The target is bacterial methionine–tRNA ligase: MISIEDFLRVELRVAVIKHAEPHPNADKLLVLKIDAGDGNQERQIVAGIKNYYTPEELIGKQIVIVNNLAPSVIRGVESQGMLLAAKDAEKLAILTTEKNVQPGSGIQ

The starting antibody Fv, numbered sequentially along each chain: VH: EVQLVESGGGLVQPGGSLRLSCAASGFTLSFYYMNWVRQAPGKGLEWVGQILNINLADTTHYAESVKGRFTISRDDSKNSLYLQMNSLKTEDTAVYYCARDTANYTNIAYWGQGTTVTVSS VL: DIVMTQTPLSLSVTPGQPASISCKSSQSLLYSGGISRLNWVLQKPGQSPQRLIYEASNRDSGVPDRFSGSGSGTDFTLKISRVEAEDVGVYYCMQGKRGPTFGQGTKLEIK

The predicted pose of the binder on its target:
């Protein structure tokens, strides 16, 4: 069991994928440039979705990220957040908004 | 309480194979970076390899001394980590620890008790 | 690989006296936000390693405040203000920036 205060420590945001490319040092990872409402600055995240999505189909997709995750370096590439996805035994599906909202919109 | 219990160590001849296990309790293993670290008799700690979490597709990384011979894997249904060691050499003789990082970067916080691997004729 | 160099490799200390261990990395351990990914680990005789300090200066739970870590970037120090008999063991620095690597270890003994 967690408290509402525990949940409120996680900051979820809507972001839009602007660019996607294979990770240079890992065969299952993509490097994404996203607009998370940071003004004109793009944010970079690394995600293990390469086997499920092509870079081309990801452009423009709205996603849900953990906005306040501590930065990390993944096989030499900086990651500033984490996208959310649902996975069963065979499929992975990125969580998205049913209707478009502004990048950086909060999630409650 | 976080617990890591290694098993599967033993005596093996050079060129042989061995599989180590690490049973985890108190946390969901697939959400964390996990490491194998070894310590040869009378020597310091040496990192062996790492498996990243499920969000990073269980990406693995290995020390050069074991690359191509050792494989890290995870069985989420058993909340267990494995180290498959092939083509063993006498210099692989060590106590092997499984160790947990924090969720999104390498910061080894918890160590198991270790299991001993001896590679000799 | 990031090389971690510890000095000294051995210390013999009279109980109640201070001790200091230096750790130098071959590359900066800074992340964005100014946090250095440097840990200190103690292995007491016959025991598994245990973390003492994380992110260069934060004491782990249950670690006495006579232990302190300092430094940033490439140069780090672990200090024990008053060494006690229970502090014997081997101290390792460990970088957490990329594929963890350890210093050679510093053996602390009581004189």
């Amino acid at each position: 069991m967690i408290s509402i205060e525990d949940f409120l420590r996680v900051e979820l945001r809507v972001a839009v994928i602007k660019h996607a490319e294979p990770h240079p040092n890992a065969d299952k990872l993509l490097v994404l440039k996203i607009d998370a409402g940071d003004g004109n600055q793009e944010r970079q995240i690394v995600a293990g979705i390469k086997n499920y999505y092509t870079p081309e189909e990801l452009i423009g997709k709205q996603i849900v990220i953990v906005n306040n995750l501590a930065p990390s370096v993944i096989r030499g590439v900086e990651s500033q957040g984490m996208l959310l996805a649902a996975k069963d035994a065979e499929k992975l599906a990125i969580l998205t908004t049913e209707k478009n909202v502004q990048p950086g919109s909060g999630i409650q | 309480e976080v617990q890591l219990v290694e098993s599967g160590g033993g005596l093996v001849q050079p060129g042989g194979s061995l599989r180590l296990s690490c049973a985890a309790s108190g946390f969901t293993l697939s959400f964390y970076y996990m490491n194998w670290v070894r310590q040869a008799p009378g020597k310091g700690l040496e990192w062996v390899g790492q498996i990243l979490n499920i969000n990073l597709a269980d990406t693995t990384h290995y020390a050069e001394s074991v690359k191509g011979r050792f494989t890290i894997s995870r069985d989420d249904s058993k909340n267990s980590l494995y180290l498959q060691m092939n083509s063993l050499k006498t210099e692989d003789t060590a106590v092997y620890y499984c160790a947990r990082d924090t969720a999104n970067y390498t910061n080894i916080a918890y160590w198991g008790q270790g299991t001993t691997v001896t590679v000799s004729s | 690989d990031i090389v971690m160099t510890q000095t000294p490799l051995s210390l013999s200390v009279t109980p109640g006296q201070p001790a200091s261990i230096s750790c130098k990395s071959s590359q900066s351990l800074l992340y964005s936000g100014g946090i250095s990914r440097l840990n200190w680990v103690l292995q007491k005789p016959g025991q598994s390693p245990q973390r003492l300090i994380y992110e260069a200066s934060n004491r782990d739970s249950g670690v006495p405040d006579r232990f302190s870590g300092s430094g940033s970037g490439t140069d780090f120090t672990l200090k024990i203000s008053r060494v006690e008999a229970e502090d014997v063991g081997v101290y390792y620095c460990m970088q957490g920036k990329r594929g963890p690597t350890f210093g050679q270890g510093t053996k602390l003994e009581i004189k």

Every structure and outcome here is computed, and none has been confirmed by experiment.

Q: With the starting design as the template, what does heavy A57→Y in CDR-H2 do?

A: Predicted binding is weaker. The alanine rests against target loop residues K28 and G48, where a tyrosine ring may not fit. The mutant cannot be placed reliably, so crowding is only an inference.

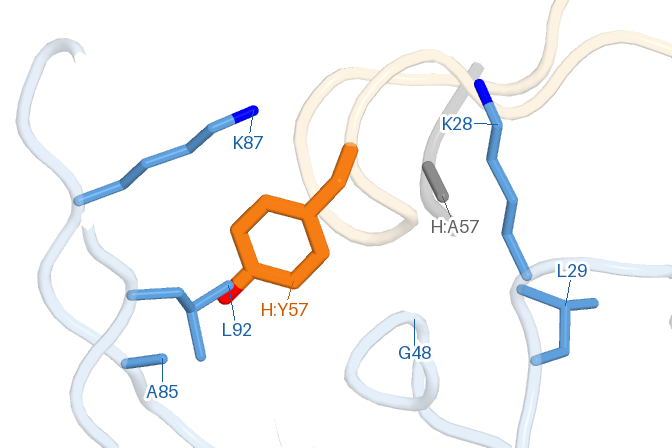
Heavy A57→Y near target K28, L29 and G48, with the old side chain gray, the new one orange and target residues blue. Each close-up shows one of several predicted models, with close polar atoms joined by dashes; the description keeps to bonds found in a majority of the models.

Q: How does heavy L56→G + heavy N104→G, in CDR-H2 and CDR-H3, compare?

A: It is a poorer predicted binder. Heavy L56 nestles against target L29, V46 and I74, while heavy N104 hydrogen-bonds to target A70 and S72. Glycines remove both side chains and may loosen the loops, but the mutant's pose is uncertain and either change could be responsible.

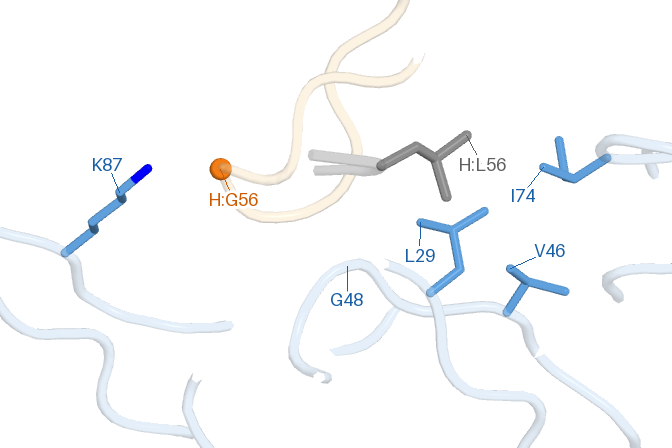
Heavy L56→G, overlaid on the template's pose, near target L29, V46 and I74.

Q: What about heavy A57→I?

A: This mutant is predicted to bind more weakly, and its position on the target is unclear. Isoleucine, like tyrosine, is larger than alanine, suggesting that space beside target K28 and G48 is limited.

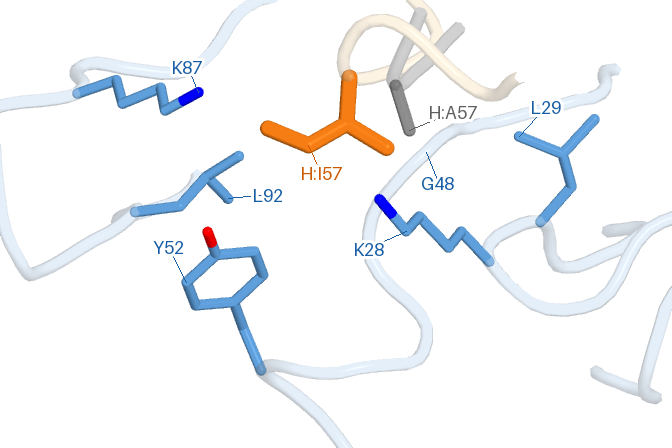
Heavy A57→I near target K28, L29 and G48.

Q: What follows from heavy Y33→K in CDR-H1?

A: Predicted binding weakens. The tyrosine only grazes target S72 and I74, and no dependable pose emerges with lysine, so contacts do not explain the loss.

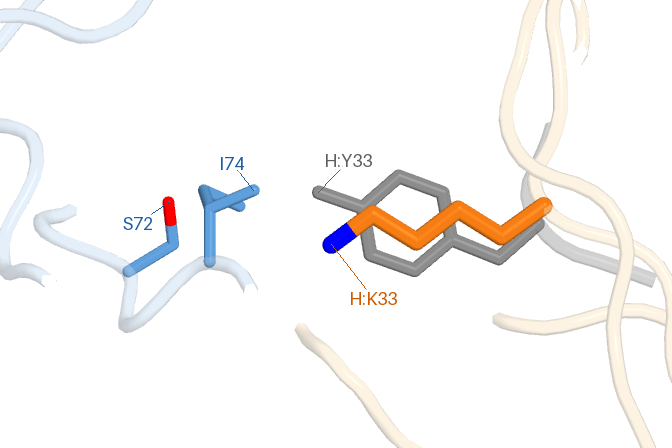
Heavy Y33→K, overlaid on the template's pose, beside target S72 and I74.

Q: How does heavy N55→E + light S32→N, in CDR-H2 and CDR-L1, fare?

A: The pair makes a poorer predicted binder. In the template, heavy N55 lies against target M82 and shares a backbone hydrogen bond with target G48, while light S32 hydrogen-bonds to target E78. Either longer side chain might disturb this arrangement, but the modelled complex is too uncertain to tell.

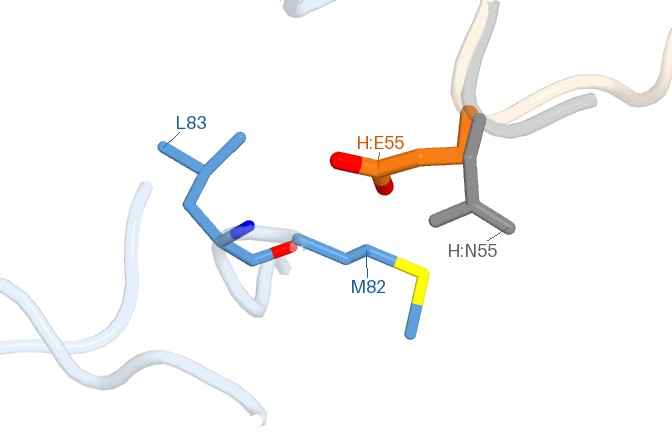
Heavy N55→E near target M82 and L83.

Q: What does light K97→V in CDR-L3 do?

A: Predicted binding is far stronger, and this mutant becomes the template. The lysine merely brushes target V73, whereas the valine forms a backbone-to-backbone hydrogen bond with target G76. Since that bond uses no side-chain atoms, the branched valine probably helps by shaping the loop.

Nearby, light R98 now meets target G76, light Y31 meets target E78, and light S32 adds a backbone hydrogen bond to the same glutamate. Heavy N104 gives up its bond to target A70.

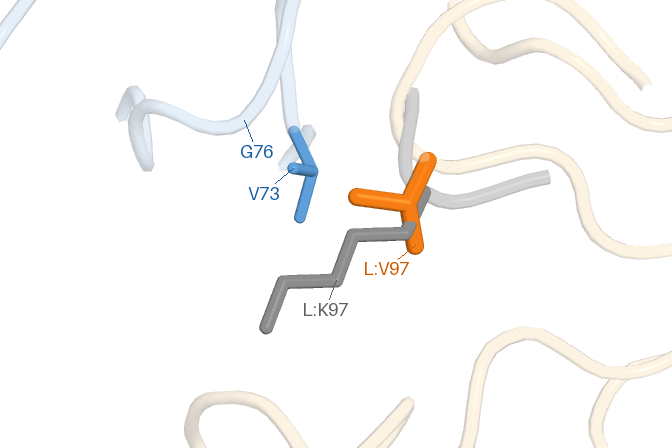
Light K97→V near target V73 and G76, with the old binder overlaid on the new pose.

Q: What happens with light R98→I, next along that loop?

A: The result is a better predicted binder, carried forward as the template. The arginine touches target G76, while the isoleucine settles against target N25 and R75. A hydrophobic side chain can lie along the carbon stem of target R75, and removing a positive charge near it may also help. The gain comes despite heavy N55 losing its backbone bond to target G48; heavy N104 also comes to rest on target S72.

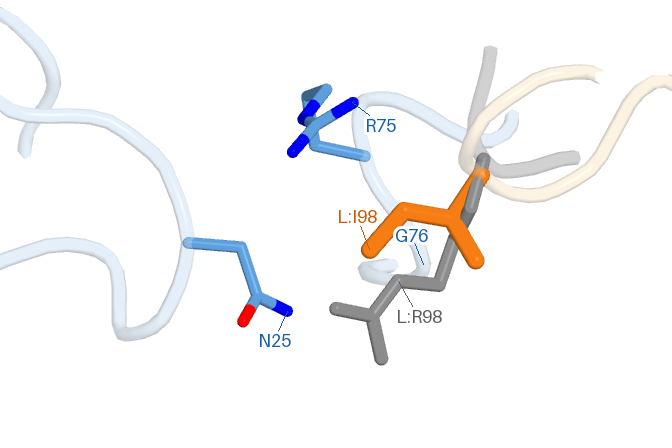
Light R98→I near target N25, R75 and G76.

Q: How does heavy L52→R + light R37→L, in CDR-H2 and CDR-L1, compare?

A: Predicted binding is much weaker. Heavy L52 sits at the fringe of target L29 and I74, and light R37 hydrogen-bonds to the backbone of target P71 while touching target V73. A charge beside the hydrophobic pair could be costly, but there is no trustworthy pose and neither change is isolated.

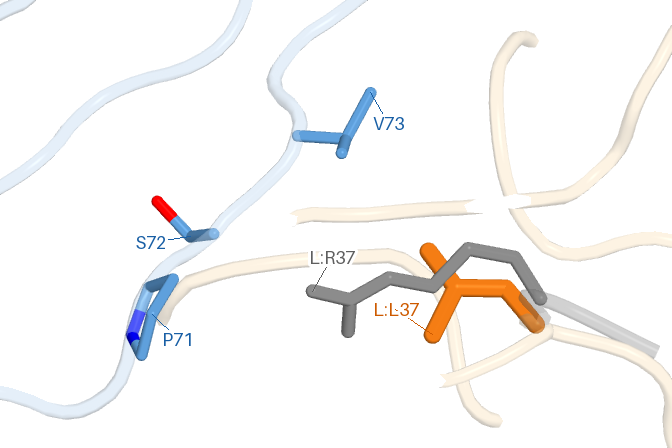
Light R37→L, overlaid on the template's pose, near target P71, S72 and V73.

Q: What comes of heavy N55→V + light V97→E?

A: This is a far poorer predicted binder. Heavy V55 keeps the contact with target M82, but light E97 lies against target V73 and lacks the backbone bond to target G76. Light Y31 also leaves target E78, and light R37 loses its bond to target P71. New contacts from heavy N104 and light I98 do not compensate.

Both lysine and glutamate at light 97 go without the bond to target G76, hinting that long, charged side chains suit the position badly. The heavy change may contribute too.

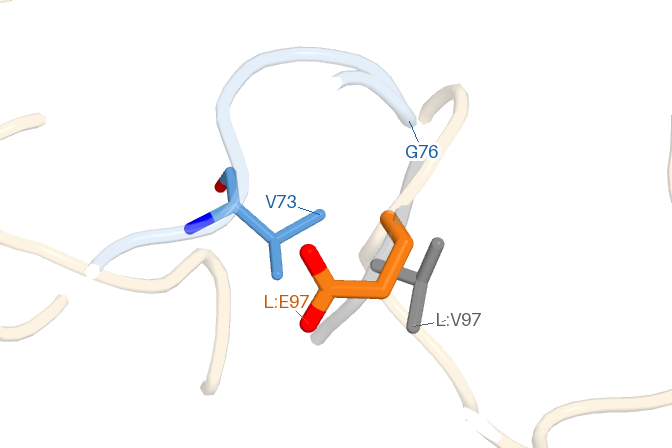
Light V97→E near target V73 and G76.

Q: What about heavy N55→F + light R37→Y?

A: Predicted binding is stronger, and both changes join the template. Heavy F55 stays against target M82, and light Y37 stays against target V73 without the arginine's hydrogen bond to target P71. That bond therefore appears dispensable. Aromatic rings plausibly cover these hydrophobic strand residues better, though neither change can be credited alone.

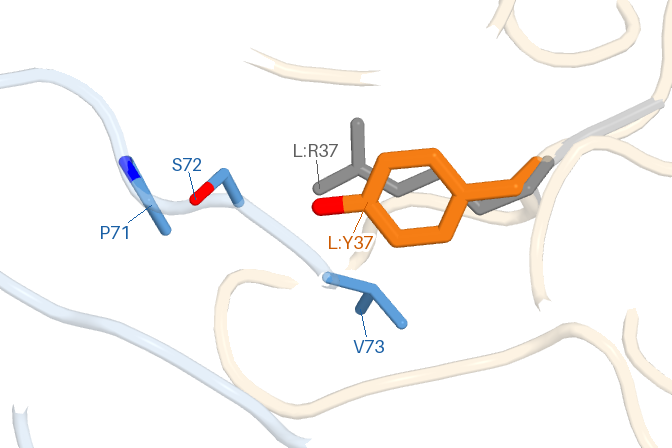
Light R37→Y near target P71, S72 and V73.

Q: How does heavy N104→K + light Y31→D, in CDR-H3 and CDR-L1, fare?

A: Binding is predicted to weaken. Light Y31 covers target V73 and E78; the aspartate loses the valine and puts a negative charge near the glutamate. Heavy K104 rests on target A70, which the asparagine only skims in this template. Repulsion and lost packing are likely causes, but the lysine cannot be ruled out.

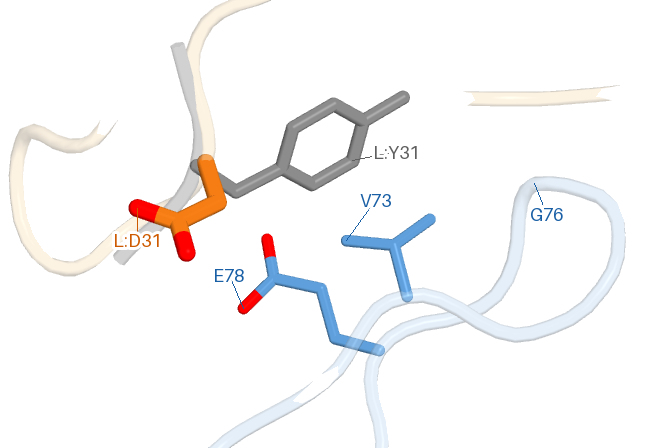
Light Y31→D near target V73, G76 and E78.

Q: What does light Y31→H do?

A: Predicted binding is about the same, and the template keeps tyrosine. Histidine preserves the contacts with target V73 and E78 and adds a hydrogen bond to the latter. Either ring seems adequate, perhaps because the extra bond merely replaces one to water.

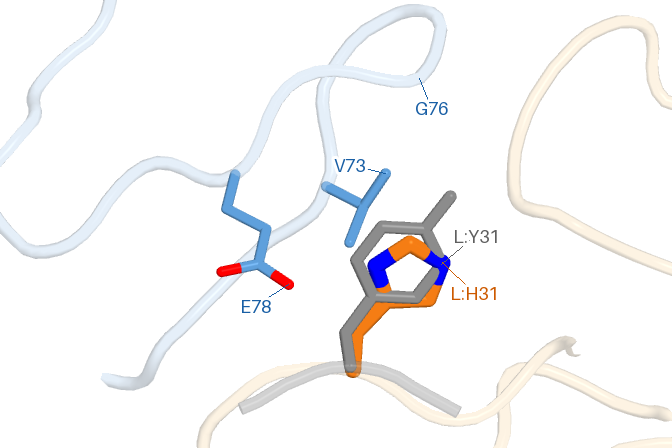
Light Y31→H near target V73, G76 and E78.

Q: What is the outcome of heavy D58→S in CDR-H2?

A: The mutant is a comparable predicted binder, so the template stands. The aspartate scarcely reaches target K28 and the serine makes no consistent contact, suggesting that this charge contributes little.

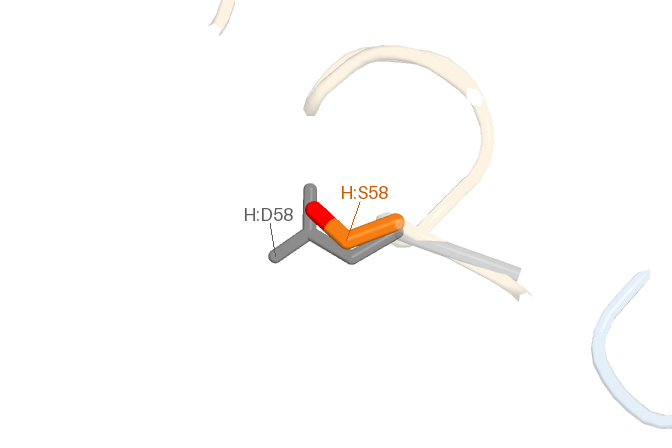
Heavy D58→S, with no target residue close enough to draw.

Q: How does light S32→K compare?

A: Predicted binding hardly changes, and serine is retained. Lysine keeps the backbone hydrogen bond to target E78 but trades the side-chain bond for packing, with no salt bridge despite the opposite charges. Light Y37 also gains contact with target S72. These differences may roughly cancel.

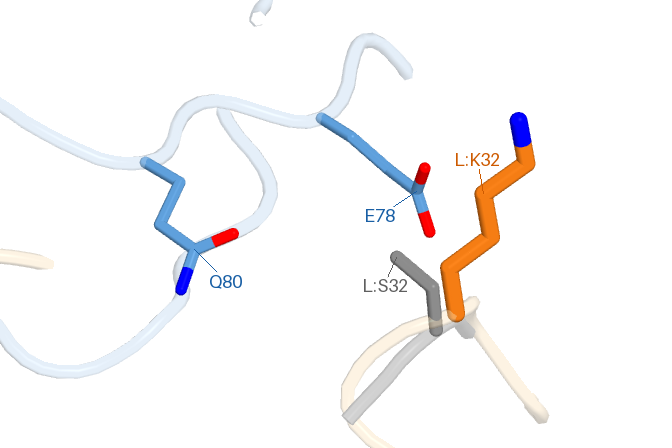
Light S32→K near target E78 and Q80.

Q: What results from heavy T59→K + heavy Y105→W, in CDR-H2 and CDR-H3?

A: Predicted binding is far weaker. Heavy T59 skirts the target loop from A26 to L29, while the lysine presses on target A26 and K28 and forms a salt bridge with target D27. Heavy Y105 lightly touches target S72 and V73, but the tryptophan holds no stable contact. These contacts do not explain so large a loss, and either change may be responsible.

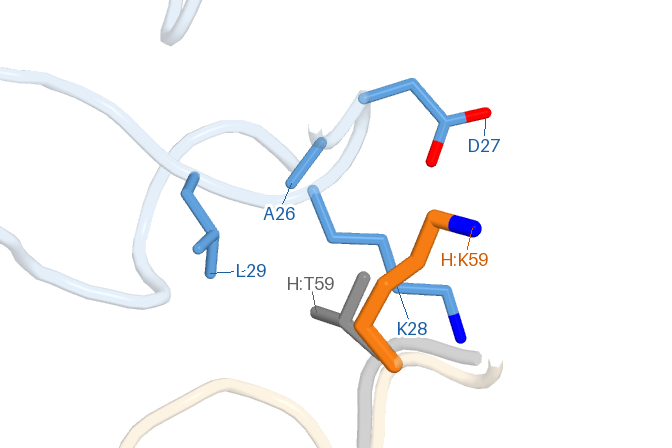
Heavy T59→K near target A26, D27, K28 and L29.

The best design carries heavy N55→F + light R37→Y + light K97→V + light R98→I and is a far better predicted binder than the start: VH: EVQLVESGGGLVQPGGSLRLSCAASGFTLSFYYMNWVRQAPGKGLEWVGQILNIFLADTTHYAESVKGRFTISRDDSKNSLYLQMNSLKTEDTAVYYCARDTANYTNIAYWGQGTTVTVSS VL: DIVMTQTPLSLSVTPGQPASISCKSSQSLLYSGGISYLNWVLQKPGQSPQRLIYEASNRDSGVPDRFSGSGSGTDFTLKISRVEAEDVGVYYCMQGVIGPTFGQGTKLEIK

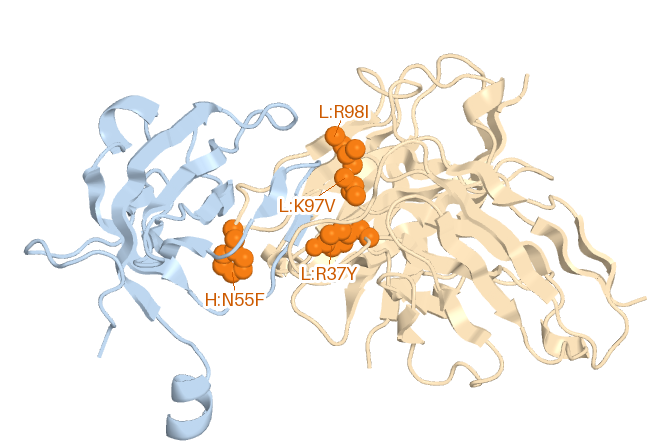
The final complex, with the target pale blue, the binder pale orange and side chains that differ from the start as orange spheres.

The predictions favor a binder that grips the target from V73 to E78 with its light chain. That means valine at light 97 with its backbone bonded to target G76, isoleucine at light 98 against target N25 and R75, and rings at light 31 and probably light 37 over target V73. Light 32 bonds to target E78 as either serine or lysine.

On the heavy chain, the favored arrangement has aromatic F55 on target M82, hydrophobic L56 on target L29 and I74, small A57 beside target K28 and G48, and framework H61 hydrogen-bonded to target R75. The predictions discourage bulk at heavy 57 and lysine at heavy 33 or light 97. Less certainly, because the evidence comes from paired changes, they also discourage acids at light 31 and 97 and positive charges at heavy 52 and 59.